Residue swaps in a minibinder against a Butyrivibrio phospholipase C/D domain protein

The target is a phospholipase C/D domain-containing protein from Butyrivibrio; the sequence used may be one domain of it.

Target sequence: MPGFVTHHIFGINAFHGLPKGNAKDIIRKHNKAYSLGLQGPDLFFYFLPTSSGLFPNIANKMHKENTGEFFNQLIIACSTIKELEDYETCNAYIQGFIGHYLLDSAIHPYVYCRVTTKPDKEVLGVHFGLETDIDREVLMHYKGMSLTDLNHKKAIDITPKEQDAIARLLHKAILATYDIDISIRMIKAAVISFKIESSIIMDKKANKHKVISKIEDMTFHHPFLSPLLINDVTHSKDSCNETHEEWYNPWDDTITSTQSVFDIMDGKIPKYVNALELMDCALLNSYNRIPDNSPAVLKELGNLSYTSGLDCTIPLKR

Starting minibinder, the first baseline: MPMSYAEMLAMHFQLQLQIVKVVISGDGNDEGDEEFDEFLEELEELYEQVSEMNDDDDDDDDEDFF

The predicted pose of the binder on its target:
Amino acid sequence: MPGFVTHHIFGINAFHGLPKGNAKDIIRKHNKAYSLGLQGPDLFFYFLPTSSGLFPNIANKMHKENTGEFFNQLIIACSTIKELEDYETCNAYIQGFIGHYLLDSAIHPYVYCRVTTKPDKEVLGVHFGLETDIDREVLMHYKGMSLTDLNHKKAIDITPKEQDAIARLLHKAILATYDIDISIRMIKAAVISFKIESSIIMDKKANKHKVISKIEDMTFHHPFLSPLLINDVTHSKDSCNETHEEWYNPWDDTITSTQSVFDIMDGKIPKYVNALELMDCALLNSYNRIPDNSPAVLKELGNLSYTSGLDCTIPLKR
Amino acid sequence: MPMSYAEMLAMHFQLQLQIVKVVISGDGNDEGDEEFDEFLEELEELYEQVSEMNDDDDDDDDEDFF
Repeated sequence: MPGFVTHHIFGINAFHGLPKGNAKDIIRKHNKAYSLGLQGPDLFFYFLPTSSGLFPNIANKMHKENTGEFFNQLIIACSTIKELEDYETCNAYIQGFIGHYLLDSAIHPYVYCRVTTKPDKEVLGVHFGLETDIDREVLMHYKGMSLTDLNHKKAIDITPKEQDAIARLLHKAILATYDIDISIRMIKAAVISFKIESSIIMDKKANKHKVISKIEDMTFHHPFLSPLLINDVTHSKDSCNETHEEWYNPWDDTITSTQSVFDIMDGKIPKYVNALELMDCALLNSYNRIPDNSPAVLKELGNLSYTSGLDCTIPLKR
Repeated sequence: MPMSYAEMLAMHFQLQLQIVKVVISGDGNDEGDEEFDEFLEELEELYEQVSEMNDDDDDDDDEDFF
């Protein structure tokens, strides 16, 4: 999955920055639930029943609409959890979900700015290639590892009990926020499918890339699916903007930056750590059924589109 | 017999299409629920097979990131 490693590393960096305490202990104990949470709503893009248009496109709504309310409904849903272990699983998952939100809203304006110069038919393949190259450079920069050294499937290999707790959580929050009745079984299927796909895209020797890219050159005459594969193949130059070239938000060109991907990630860690501590308090109050009409974490998170980094009430030009 | 990479991709896509069909025709009746649960089990089995395909580097270092 393009962006998987970048989100995963961002979550690890925040975990290391988190002070000793309850939030850190829960994340350590349920680190795979946290890691799945770091992938946010993206699993629904890779699952045909939720991306085919037969349901309202849940992935698009979760990225672009009522994002602050979704976090509020995640907090409220914790009041229905009975077992401490299930609560801790959901806490860790929500804490990862915050990471996906904070990083996507900050980094996507850069990514979309980089791809706007391409023909529309090539944009998806170029987008995947850029994000795969970003994953490679992020992993090398922070951990000194190659992209193929990370075991993507193992990072998110939650237990059946954890899966059930997360699926019940998501069912309630999605229904309450978006009025979409996706079943618990459907969410479980989406999670399993995401785990399958995380294994399928592994291509350590680039053999799958050679075959698929050759087929793409013969049919489409541009990259399409080959950029999804996990290998050492490079798709773009200066993927993390280490040269500090100016870029702008495609949805509001008065917002400009020269930040690298590393500048963005490092700069967001203090906000993420603060949100983790505030959310831990809000979730515990909800689990204990202690009234909290205006959790402080919701003000910290705001209502940003994952896609544009702008308030969800601001329309996307596409 | 172990499935090829292409067969695993095809089976994964087929299972997703079958889930779509059950959702379209299902009204929450017992037959629709049982059929869905069968496909969910097949997804779980496919995950096991795909996991075996990539077991060349079984490494627990991911937990050490934390």

Every structure and every outcome here was computed, by comparing how a structure prediction model scored each interface, and nothing was measured in a laboratory.

The first design carried two swaps in the binder's second helix, L46R and Y47H. Leu46 had rested against the target's Ile196. Tyr47 had hydrogen-bonded to the target's Asp157 and lain against its Lys195 and Ile196. The pair was predicted to bind far worse, and the baseline stayed. The model could not place either new side chain reliably. A likely factor is that arginine brought a positive charge to a greasy contact beside a lysine, though the two swaps were not separated.

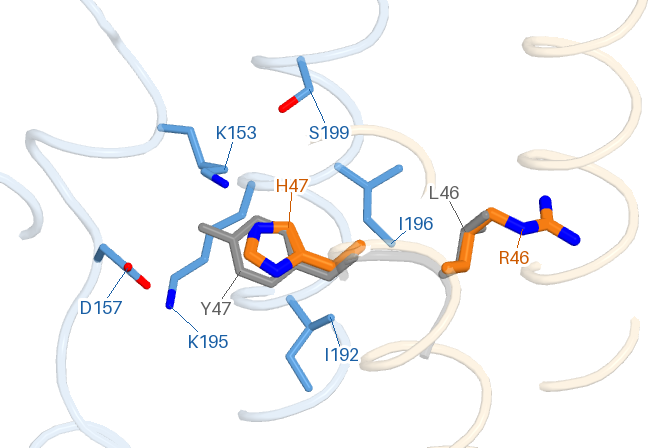
Close-up of L46R and Y47H near the target's Asp157, Lys195 and Ile196, with the old side chains gray, the new ones orange and the target's residues blue. Dashes in these pictures mark polar contacts in a single prediction; the text counts only contacts that most of the models share.

Next came L9F in the first helix with S51E near the end of the second. Leu9 had sat against the target's Ile200, while Ser51 had only grazed its Lys153. This design was predicted to bind worse, so the baseline was kept. Neither new residue had a dependable position. A glutamate near a lysine should be favorable by charge, so the result remains unexplained.

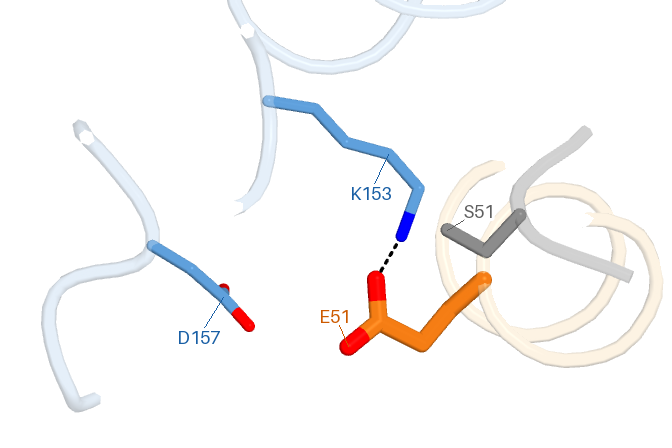
Close-up of S51E with the target's Lys153 and Asp157.

F66L changed the binder's C-terminal residue. Phe66 had reached into a pocket formed by the target's Ile12, Phe15, Ile27, Asn31 and Tyr34. Predicted binding was about the same, and the baseline was unchanged. Leu66 kept only the Ile12 contact. Elsewhere, Tyr5 gained a hydrogen bond to the backbone of Ile200, and Phe65 lost Lys143. Perhaps a smaller greasy side chain was enough at this position.

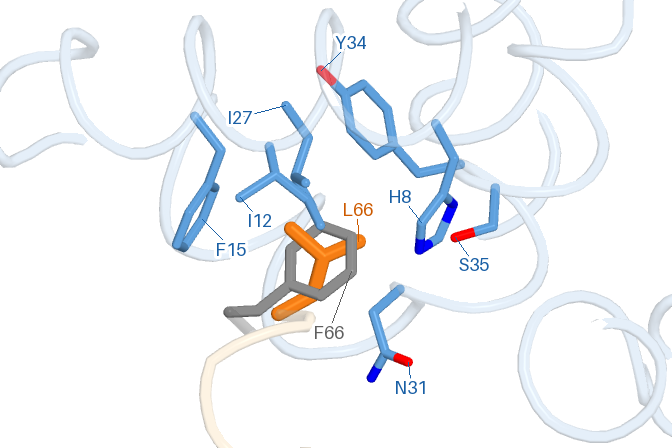
Close-up of F66L with the target's Ile12, Phe15, Ile27, Asn31 and Tyr34.

The following design paired L46M with N54Q. Leu46 touched the target's Ile196, and the side chain of Asn54, in the loop after helix 2, hydrogen-bonded to the backbone of Ser199. The prediction hardly moved, and the baseline stood. Met46 still covered Ile196, while Gln54 merely brushed Ser199. Methionine is also greasy, which may be why the exchange at 46 was tolerated.

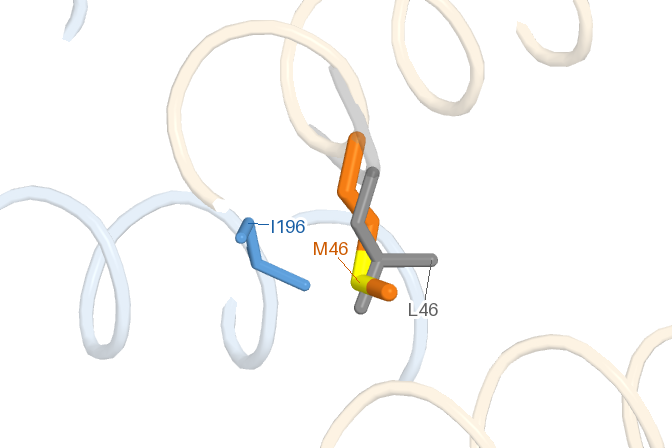
Close-up of L46M against the target's Ile196.

I24Q and L43K were then tried together. Ile24, in helix 1, had contacted the target's Leu54; Leu43, in helix 2, had contacted its Ala189. The design was predicted to bind worse and was not carried forward. The new contacts could not be read with confidence. The probable cost was placing a polar and a charged side chain against nonpolar surface, but the share of each is unknown.

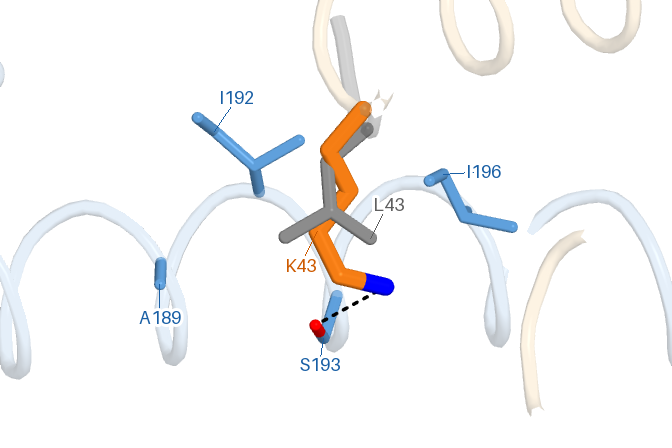
Close-up of L43K with the target's Ala189, Ile192 and Ile196.

V50L was a single swap late in helix 2, where Val50 lay against the target's Ser199 and Ile200. It was predicted to bind about as well as the baseline, which remained in place. Leu50 held on to Ile200 and exchanged Ser199 for Ile196. Both residues are greasy, so this patch probably accepts either size.

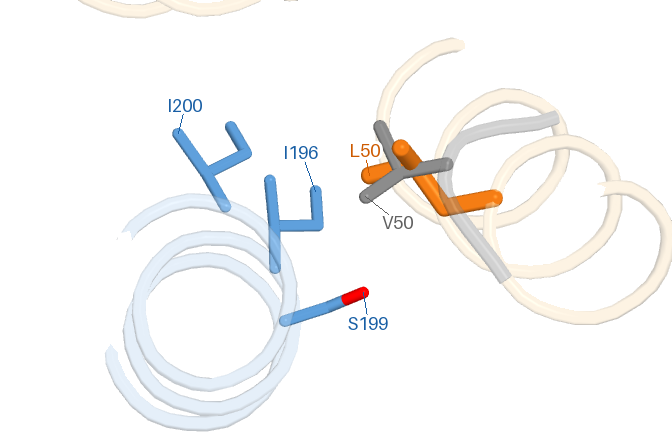
Close-up of V50L with the target's Ile196, Ser199 and Ile200.

L40F and E44D came next, both in helix 2. Leu40 had covered the target's Lys188 and Ala189, and Glu44 had leaned on its Ile192. Together they were predicted to bind worse, leaving the baseline as it was. The model gave no trustworthy placement for either residue. Phenylalanine's extra bulk may have fitted poorly, but the contacts cannot confirm that.

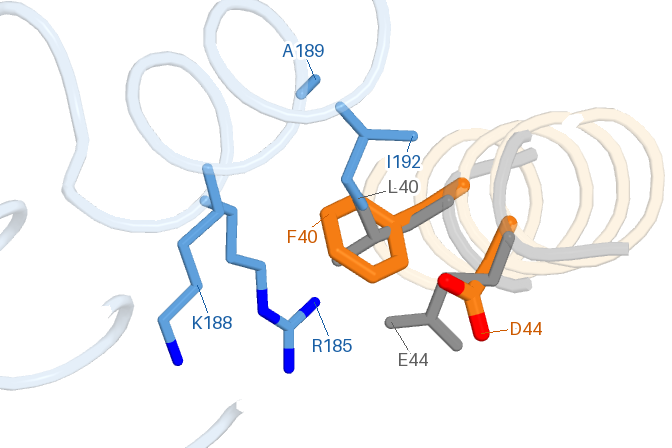
Close-up of L40F and E44D with the target's Lys188, Ala189 and Ile192.

Another pair joined V20H in helix 1 to E44Q in helix 2. Val20 had touched the target's Leu48, Pro49 and Leu54, and Glu44 its Ile192. This design was predicted to bind better and became the new baseline. His20 kept Leu54, while Gln44 came only lightly near Gln163 and Ile192. Binder Phe13 gained Phe220 and Leu225, and Val23 gained Leu54; among the losses were His12 against Glu197 and Phe36 against Ala189. Removing a negative charge beside Ile192 may have helped, but the two swaps cannot be credited separately.

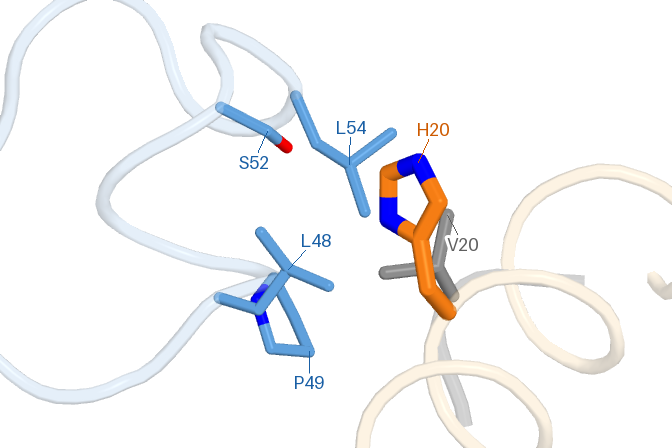
Close-up of V20H with the target's Leu48, Pro49 and Leu54.

From there, D33S was combined with Q44I. Asp33, at the start of helix 2, formed a salt bridge with the target's Arg185, and Gln44 made the light contacts just described. Predicted binding stayed about the same, so the baseline did too. Ser33 scarcely met Arg185, whereas Ile44 settled against Ile192. Phe13 lost Phe220 and Leu225. Binder Asp30 formed a new salt bridge with Arg185, which may have made up for the lost charge at 33.

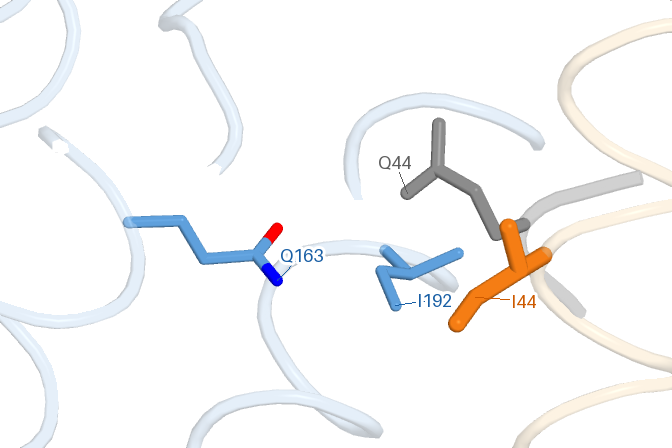
Close-up of Q44I with the target's Gln163 and Ile192.

D33N then tested position 33 alone, again replacing the residue that had the salt bridge with the target's Arg185. The outcome was level with the baseline, which was retained. Asn33 stayed against Arg185 and hydrogen-bonded to it. That polar contact probably stood in for the charged one.

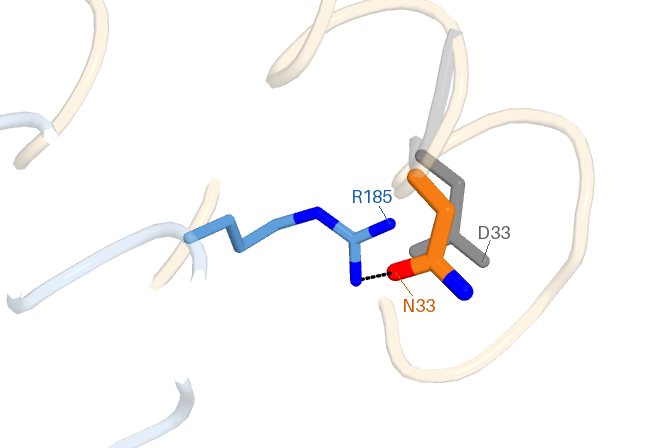
Close-up of D33N with the target's Arg185.

H12K and E63L followed. His12, in helix 1, hydrogen-bonded to the target's Glu197 and lay against Ser193 and Ile196; Glu63, in the C-terminal loop, had no steady contact. The design was predicted to bind worse and was set aside. Lys12 reached Glu197, and Leu63 met Phe4, His8, Leu150, His152 and Ala155. The binder also shifted, with Tyr5 losing Ile200 and Asp61 its salt bridge with Lys154. Since both new residues found plausible partners, the contacts do not clearly account for the drop.

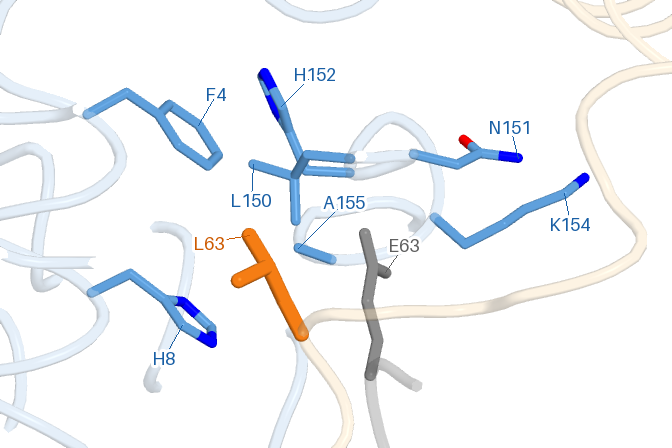
Close-up of E63L with the target's Phe4, His8, Leu150, His152 and Ala155.

In the same loop, E63W was tried with F65M. Glu63 again began without a steady partner, while Phe65 lay against the target's Ile12, Lys143 and Met145, its backbone hydrogen-bonded to His16. There was no real change in predicted binding, and the baseline held. Trp63 covered much the same surface as Leu63 had and hydrogen-bonded to the backbone of Asn151. Met65 kept Ile12, Lys143 and the backbone bond. The added contacts evidently brought no net predicted gain.

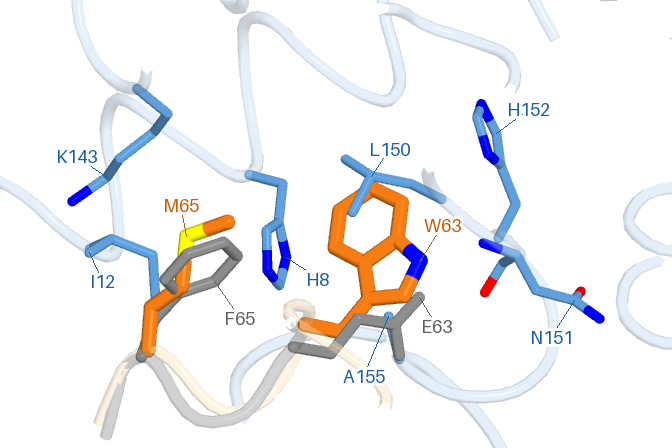
Close-up of E63W and F65M with the target's His8, Ile12, Lys143, Leu150 and Asn151.

Two helix 1 swaps, M8L and H12D, came next. Met8 had no steady contact; His12 had its hydrogen bond to the target's Glu197 and its contacts with Ser193 and Ile196. The design was predicted to bind far better and became the baseline. Asp12 hydrogen-bonded to Ser193 but sat near the like-charged Glu197, which should not help. Leu8 just reached Ile200. The binder shifted, and Tyr5 gained a hydrogen bond to Asp203 and contact with Ala206. Those changes may matter more than the swapped side chains, but this remains unsettled.

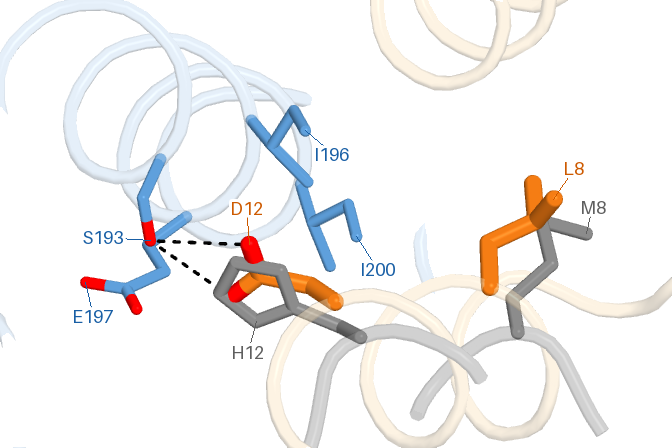
Close-up of M8L and H12D with the target's Ser193, Ile196, Glu197 and Ile200.

N54Y returned to the loop after helix 2. In this baseline, Asn54 lay against the target's Lys153 and hydrogen-bonded to it through its own backbone. The swap was predicted to bind far worse, and the baseline stayed. Tyr54 touched Lys153 and Ser199, and its side chain hydrogen-bonded to the backbone of Ser199. However, Tyr5 lost its contacts with Asp203 and Ala206. The larger ring may have disturbed its surroundings.

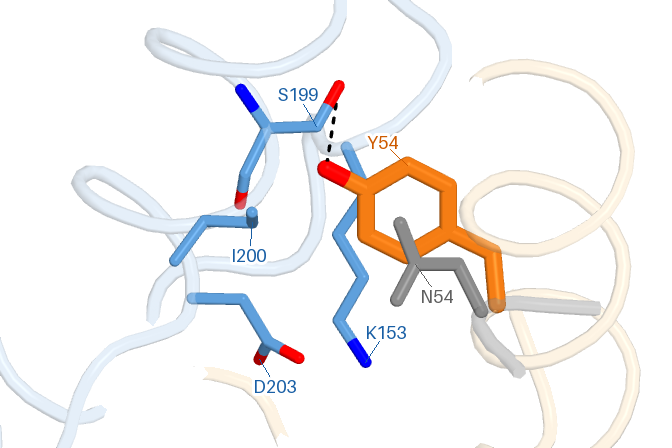
Close-up of N54Y with the target's Lys153, Ser199 and Asp203.

I19Y and F65H were made together. Ile19, in helix 1, lay against the target's Met186. Phe65 filled the pocket of Ile12, Phe15, Asn31 and Tyr34, with backbone hydrogen bonds to His8 and His152. This pair was predicted to bind far worse and was dropped. Its interface could not be modelled reliably. Both swaps put more polar side chains at greasy contacts, a likely but unseparated cause.

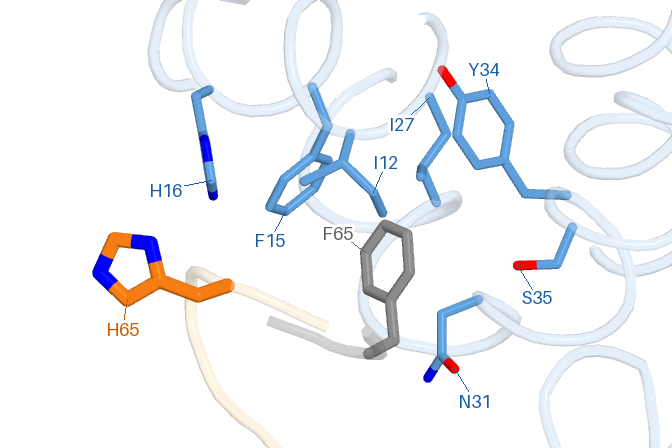
Close-up of F65H, laid onto the earlier design's pose, with the target's Ile12, Phe15, Asn31 and Tyr34.

D33N was repeated on the newer baseline, where Asp33 met the target's Arg185 through a backbone hydrogen bond. Once more the prediction was about the same, and the baseline was kept. Asn33 had only slight contact with Arg185. With the earlier contact made by the backbone, the side chain's charge probably mattered little.

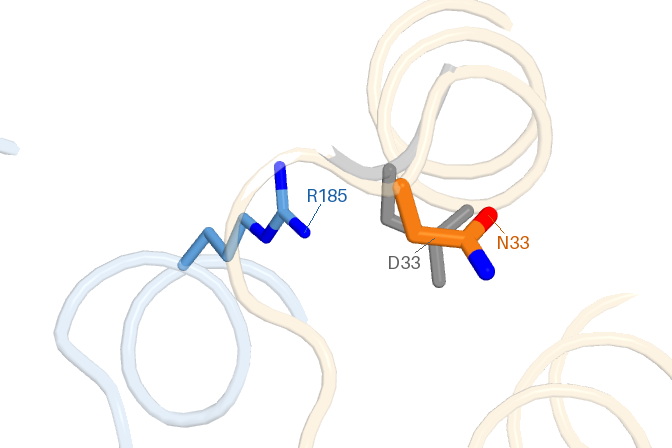
Close-up of D33N with the target's Arg185.

S51L was a single swap near the end of helix 2, where Ser51 had lightly touched the target's Lys154 and Asp157. It was predicted to bind better and became the baseline. The backbones of Leu51 and Val50 now hydrogen-bonded to Lys153, as did Tyr5, and Asn54 hydrogen-bonded to Asp203. No contact by the leucine side chain itself stood out, so the benefit appears to be indirect.

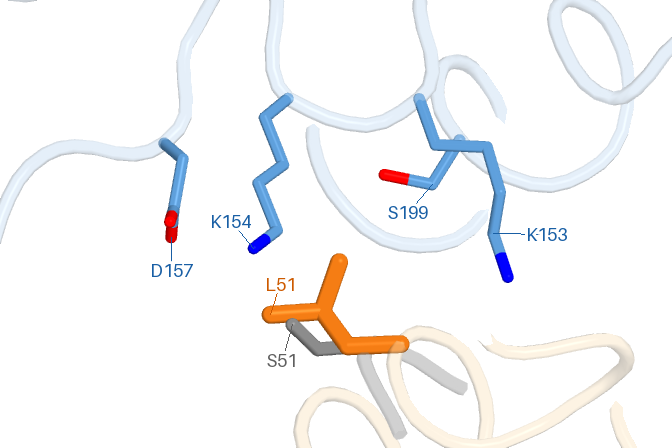
Close-up of S51L with the target's Lys153, Lys154 and Asp157.

That was the last design tried and the best overall, predicted to bind far better than the start. It carried M8L, H12D, V20H, E44Q and S51L.

Final binder sequence: MPMSYAELLAMDFQLQLQIHKVVISGDGNDEGDEEFDEFLEELQELYEQVLEMNDDDDDDDDEDFF

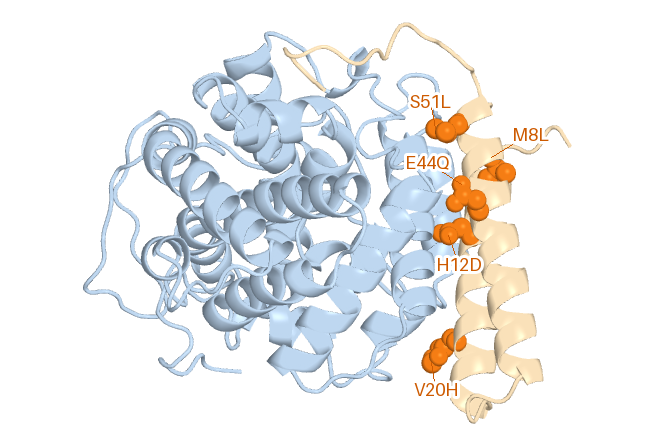
The whole final complex, with the target pale blue, the binder pale orange and the side chains that differ from the start shown as orange spheres.

The predictions favor a binder whose two helices lay greasy side chains along the target's helical surface. Leu9, Leu46 and Val50 meet Ile196 and Ile200; Leu40 and Leu43 meet Ala189 and its neighbors; Ile19 meets Met186. Modest changes of greasy shape were tolerated at 46 and 50. Charge at 43 or 46, and phenylalanine at 9 or 40, appeared only in pairs that did worse, so they are best treated with caution. Around these contacts, polar partners suit the edges: Tyr47 for Asp157, Gln16 for Glu197 and the backbone of Leu48, and Tyr5 for Lys153 and Asp203. Position 33 faces Arg185 but does not need a negative charge. The tail wants greasy residues at 65 and 66, where methionine and leucine respectively were tolerated, the former alongside E63W; histidine at 65 is doubtful. Position 54 favors a small polar residue over tyrosine, the clearest single swap to avoid. Leucine at 51 is the one gain isolated to a single swap. The gains with aspartate at 12 and with histidine at 20 came in pairs, so their separate worth is still open.